# Swaps in a nanobody designed against an M15 family metallopeptidase

The target is an M15 family metallopeptidase from Verrucomicrobiota.

Target sequence: MPPVEEAKQVVSVGSDVFGREVFLSPPTARAWHRLHRAAKCEGVHPLLISGFRSFSHQVKIVTRKLRAGQSLEDILRVSAYPGHSEHHAGTALDLGSPQAEPLSEAFEHTPEFNWLTAQASEFGFTLSYPRKNERGIAFEPWHWNYTGPAT

Starting nanobody binder, numbered sequentially along the chain: DVQLVESGGGLVQPGGSLRLSCAASGFISSNGAMGWFRQAPGKEREFIGAITLRSGRLFYAVSEWGRFTISRDNSKNTLYLQMNSLRPEDTAVYYCAAADDDDYVEEEYFDYWGQGTLVTVSS

All structures and outcomes described here are computational predictions for the interface, not measurements.

## Leu58Val, Asp102Gly, Asp103Glu and Tyr104Gly

For Leu58Val, Asp102Gly, Asp103Glu and Tyr104Gly together, predicted binding is far lower than for the starting design, which remains the current lead. Before the swaps, binder Tyr104 in CDR3 hydrogen-bonds to target Arg20 and His57, and binder Asp103 forms a salt bridge with target Lys60. The variant cannot be placed reliably. The glycines may strip contacts and loosen the loop, but no single swap can be blamed.

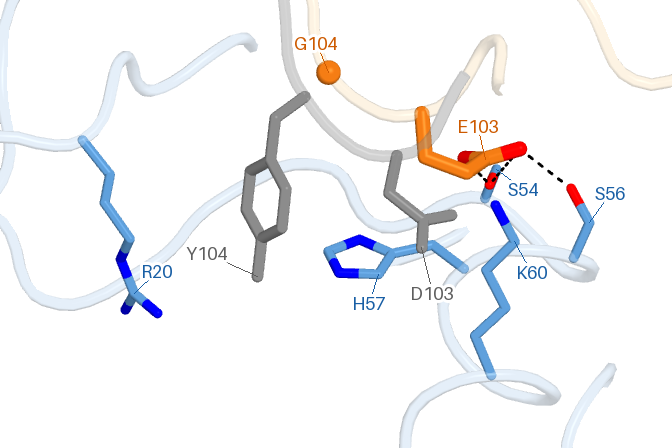
Asp103Glu and Tyr104Gly, with old side chains in gray, new in orange, and target residues including Arg20, His57 and Lys60 in blue. The close-ups each come from a single predicted structure, whose polar contacts are dashed; the text goes by what most predictions agree on, which may be fewer bonds.

## Tyr104Phe

With Tyr104Phe on the binder, predicted affinity decreases relative to the current lead. Phenylalanine still rests against target His57, but loses the hydrogen bond to it and all contact with target Arg20. Since only the hydroxyl is removed, that group probably helps seat the ring among these polar side chains.

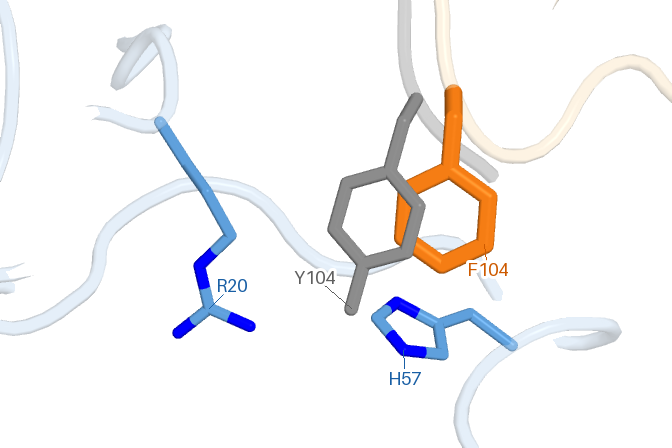
Tyr104Phe beside target Arg20 and His57.

## Gly56Ile and Arg57Lys

Engineered into the current lead, Gly56Ile and Arg57Lys greatly loosen predicted binding. In the lead's CDR2, Gly56 grazes target Lys8, while binder Arg57 pairs with target Glu6 and lies along Ala7, Lys8 and Phe52. No dependable complex emerges for the variant. A branched residue replacing glycine may strain the loop, although the lysine could also contribute.

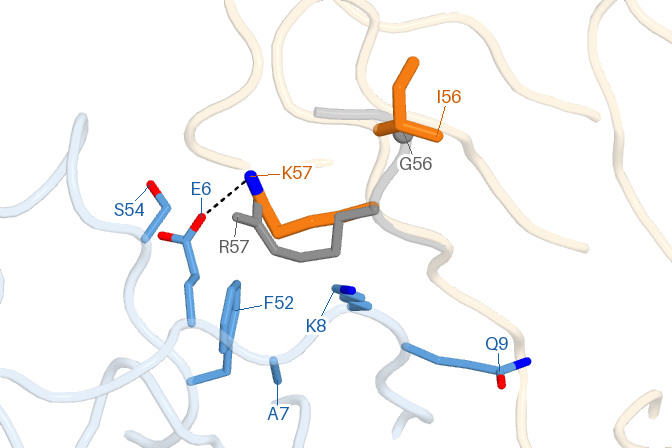
Arg57Lys and Gly56Ile near target Glu6, Lys8 and Phe52.

## Phe59Pro, Asp103Tyr, Tyr104Phe and Glu106Asp

Consider Phe59Pro, Asp103Tyr, Tyr104Phe and Glu106Asp, which together sharply worsen modelled binding. Binder Phe59 normally nestles against target Val10, Phe23 and Phe52, while its neighbours Leu58 and Tyr60 form backbone hydrogen bonds with a target strand. Proline removes the aromatic ring and could distort that pairing, but the variant's position is too uncertain to confirm this.

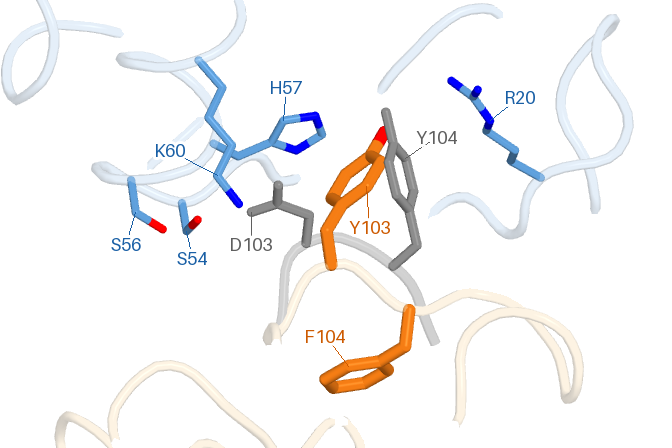
Asp103Tyr and Tyr104Phe, overlaid on the earlier design's pose, with target Arg20, His57 and Lys60.

## Thr52Ser, Asp101Asn, Asp103Tyr and Tyr104Asn

For Thr52Ser, Asp101Asn, Asp103Tyr and Tyr104Asn, computed binding is much lower. Binder Thr52 has no lasting target contact, but the other swaps remove the acids paired with target Lys60 and the ring lying against target Arg20 and His57. Without a trustworthy model of the complex, these combined losses are only a plausible cause.

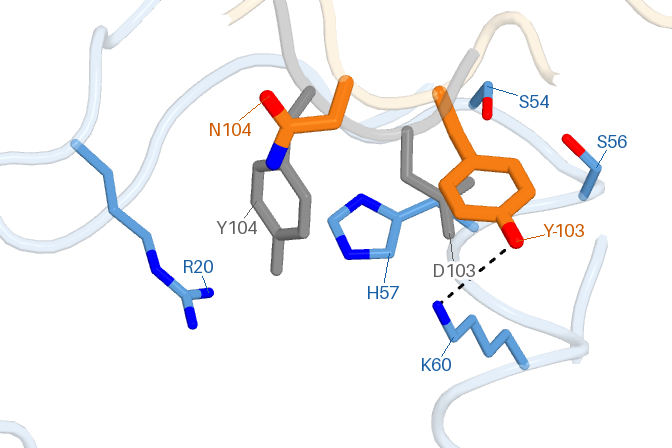
Asp103Tyr and Tyr104Asn near target Arg20, His57 and Lys60.

## Asp101Trp and Val105Lys

With Asp101Trp and Val105Lys on the binder, predicted affinity falls far below the current lead's. The lead's Asp101 pairs with target Lys60, and its Val105 touches target Phe23. The variant finds no convincing placement. Losing the salt bridge, adding bulk, or putting a charge at a hydrophobic contact could each be costly.

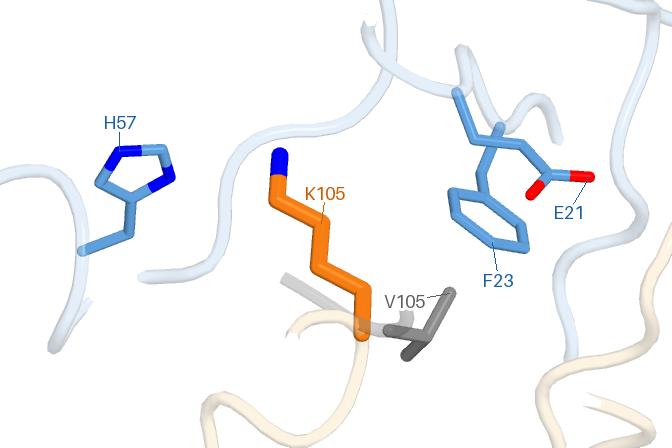
Val105Lys with target Glu21, Phe23 and His57.

## Arg57Met, Leu58Phe, Asp103Gly and Glu106Arg

Introduced together, Arg57Met, Leu58Phe, Asp103Gly and Glu106Arg severely loosen predicted binding. In the current lead, Glu106 lies against target Arg20 and hydrogen-bonds to the backbone of target Glu21. An arginine there might repel Arg20, but the new contacts are unresolved and the other swaps also alter interface residues.

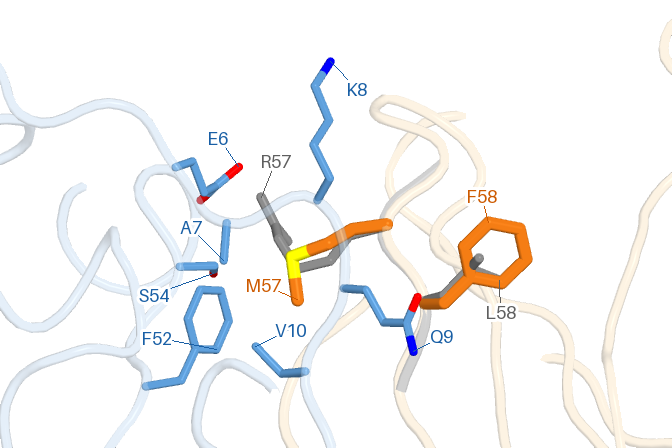
Arg57Met and Leu58Phe near target Lys8, Gln9, Val10 and Phe52.

## Ala33Leu, Ser55Gly, Asp103Tyr and Glu108Gln

Consider Ala33Leu, Ser55Gly, Asp103Tyr and Glu108Gln, which improve predicted binding and are all carried forward in the new lead. Binder Tyr103 gives up the aspartate's salt bridge and spreads across target Ser56, His57 and Lys60, a helical surface that may suit a broad ring. The other swapped positions make no persistent target contact before or after, though their effects cannot be excluded.

Nearby, binder Asp102 gains hydrogen bonds to target Ser54 and Ser56, and binder Val105 reaches target Glu21. Binder Asp101 loses its salt bridge, and binder Arg57 its hydrogen bond to the backbone of target Ala7.

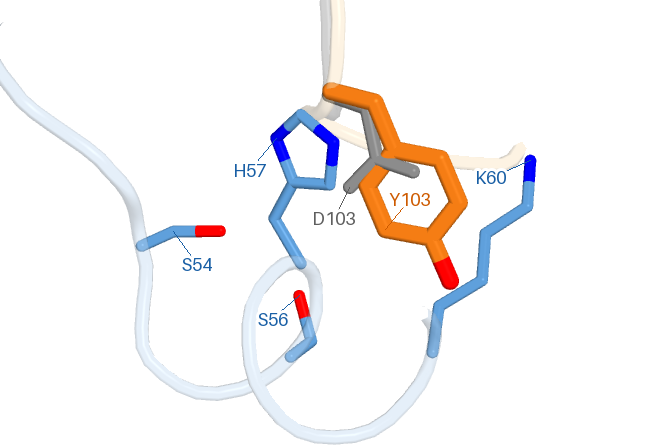
Asp103Tyr beside target Ser54, Ser56, His57 and Lys60.

## Arg57Glu, Phe59Tyr, Tyr104Asp and Tyr109Glu

For Arg57Glu, Phe59Tyr, Tyr104Asp and Tyr109Glu, expected binding is far lower than for the current lead. The bound arrangement is uncertain. Glutamate at binder position 57 may repel target Glu6, the arginine's former partner. The design also adds a hydroxyl at the hydrophobic contact of binder Phe59 and removes the ring of binder Tyr104.

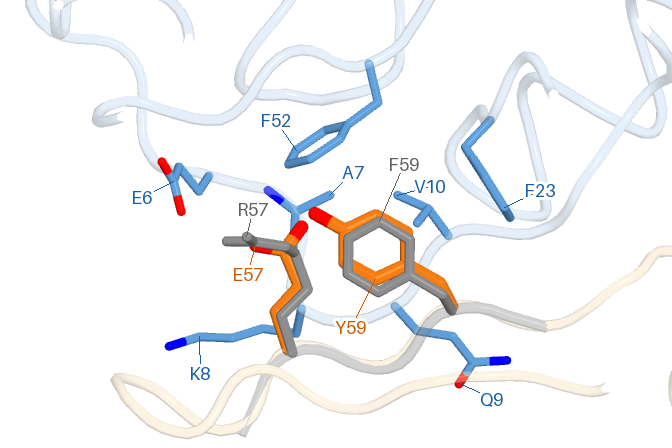
Arg57Glu and Phe59Tyr, overlaid on the earlier design's pose, with target Glu6, Val10, Phe23 and Phe52.

## Arg57Met and Asp101Asn

With Arg57Met and Asp101Asn on the binder, predicted affinity increases, and this design becomes the current lead. Methionine gives up target Glu6 and Ala7, keeps Lys8 and Phe52, and adds Val10. Its flexible, nonpolar chain may suit this hydrophobic patch better than arginine does. Binder position 101 has no lasting target contact in either design.

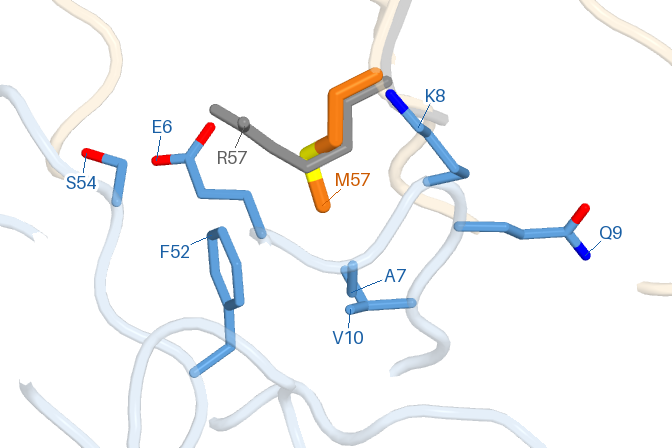
Arg57Met among target Glu6, Lys8, Val10 and Phe52.

## Asp102Asn and Glu106Gln

Engineered into the current lead, Asp102Asn and Glu106Gln greatly loosen modelled binding. The lead's Asp102 hydrogen-bonds to target Ser54 and Ser56, and its Glu106 to the target backbone beside Arg20. Amides keep the shape but are uncharged and weaker hydrogen-bond acceptors. One or both carboxylates therefore probably matter, although the variant yields no reliable structure.

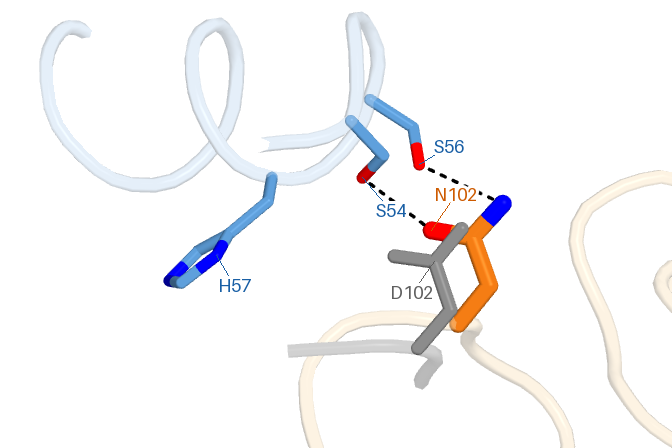
Asp102Asn with target Ser54, Ser56 and His57.

## Asp111Ser

Consider Asp111Ser, which improves predicted binding and joins the current lead. Neither residue at this CDR3 position touches the target consistently, so the contacts do not explain the gain.

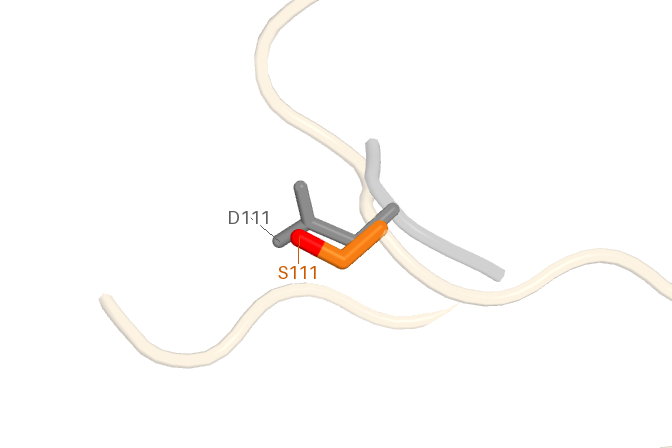
Asp111Ser, with no target residue close enough to draw.

## Met57Arg

For the reversion Met57Arg, predicted binding is lower. Arginine restores the salt bridge with target Glu6 and the contact with Ala7, but loses target Val10. This design isolates binder position 57 and suggests that nonpolar packing is worth more here than the charge pair.

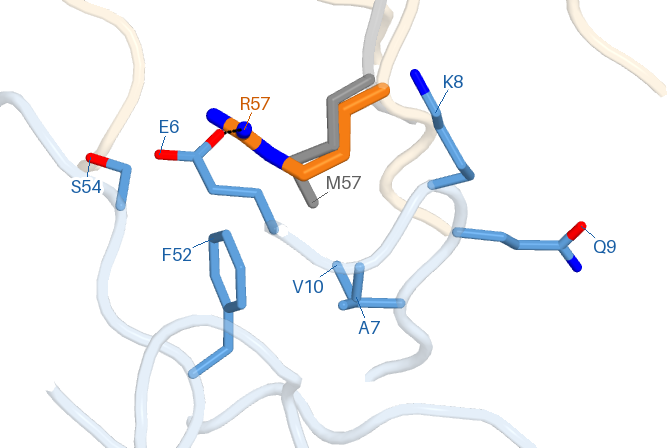
Met57Arg among target Glu6, Ala7, Val10 and Phe52.

## Tyr103Ser, Tyr104Leu, Glu106Asp and Tyr109Lys

With Tyr103Ser, Tyr104Leu, Glu106Asp and Tyr109Lys on the binder, computed affinity drops steeply. Binder Ser103 touches target His57 and hydrogen-bonds to Lys60, but the other new residues disengage. Their predecessors all contact target Arg20, Tyr109 through a hydrogen bond. Binder Asp102 also loses target Ser54, and binder Val105 loses target Glu21. This broad retreat of CDR3 probably outweighs a new contact between binder Met57 and target Ala7.

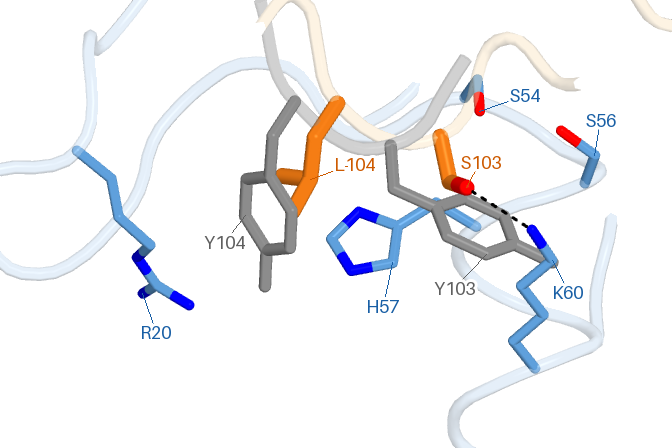
Tyr103Ser and Tyr104Leu near target Arg20, His57 and Lys60.

## Met57Ile

Engineered into the current lead, Met57Ile roughly preserves predicted binding and is not carried forward. Isoleucine keeps target Phe52 while exchanging target Lys8 and Val10 for Glu6. A nonpolar side chain against Phe52 may thus matter more than reaching Val10 itself.

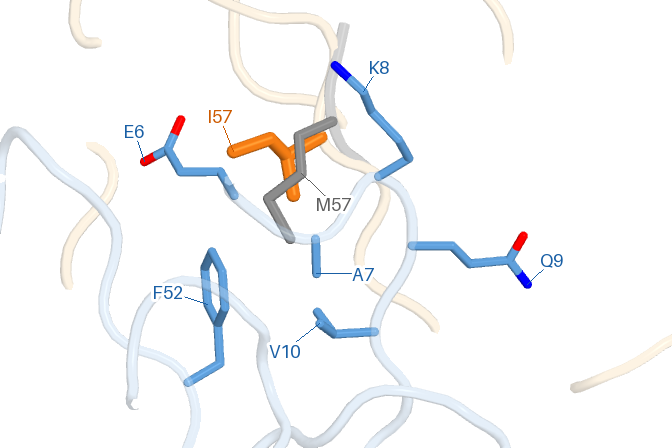
Met57Ile among target Glu6, Lys8, Val10 and Phe52.

## Tyr103Gln

Consider Tyr103Gln, which leaves predicted binding about the same, so the current lead keeps tyrosine. Glutamine still touches target His57 and hydrogen-bonds to the backbone of target Phe52 and Ser54, while binder Tyr104 regains a hydrogen bond to His57. These polar contacts may offset the lost packing against target Ser56 and Lys60.

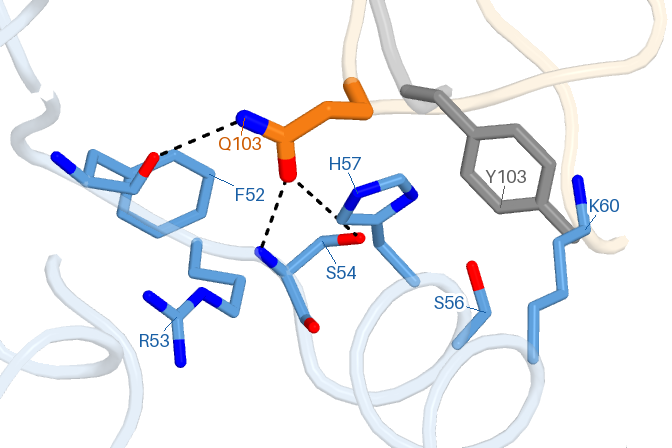
Tyr103Gln with target Phe52, Ser54, His57 and Lys60.

## The resulting design and the target's preferences

The best design carries Ala33Leu, Ser55Gly, Arg57Met, Asp101Asn, Asp103Tyr, Glu108Gln and Asp111Ser. It is predicted to bind far better than the start, through a confidently modelled interface.

Final sequence: DVQLVESGGGLVQPGGSLRLSCAASGFISSNGLMGWFRQAPGKEREFIGAITLRGGMLFYAVSEWGRFTISRDNSKNTLYLQMNSLRPEDTAVYYCAAADNDYYVEEQYFSYWGQGTLVTVSS

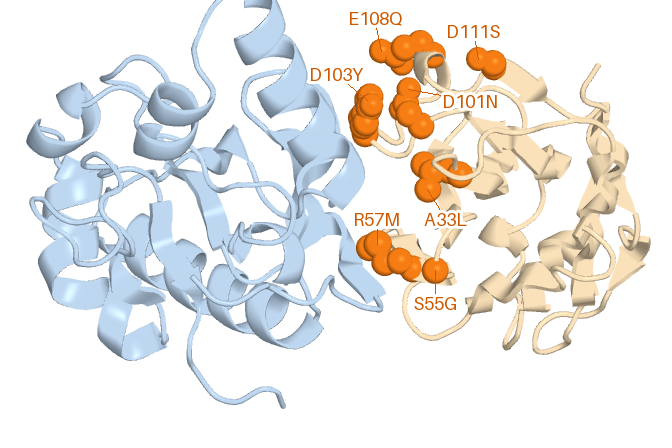
The final complex, with the target pale blue, the binder pale orange and side chains that differ from the start as orange spheres.

The predictions favor a binder whose Leu58 and Tyr60 pair backbone to backbone with target Lys8, Val10 and Ser12. Alongside, binder Phe47, Met57, Phe59 and Val105 cover the hydrophobic surface of target Val10, Phe23 and Phe52, and framework Val62 and Trp65 extend the contact. At binder position 57, methionine is preferred to arginine, and isoleucine does about as well as methionine.

In CDR3, the predictions favor Asp102 facing the target's serines and tyrosine or glutamine at position 103 against target His57. They also favor keeping binder Tyr104, Glu106 and Tyr109 around target Arg20, although of these only Tyr104 is tested alone. Serine at binder position 111 helps without an evident contact.

The predictions argue against replacing binder Tyr104, even with phenylalanine, and against neutralizing Asp102 and Glu106 together. Bulk at binder position 56, acid at 57, proline at 59 and positive charge at 105 or 106 are also suspect. That evidence comes only from combined swaps and is weaker: Arg57Met and Asp103Tyr each appear both in poorly ranked designs and in the best one.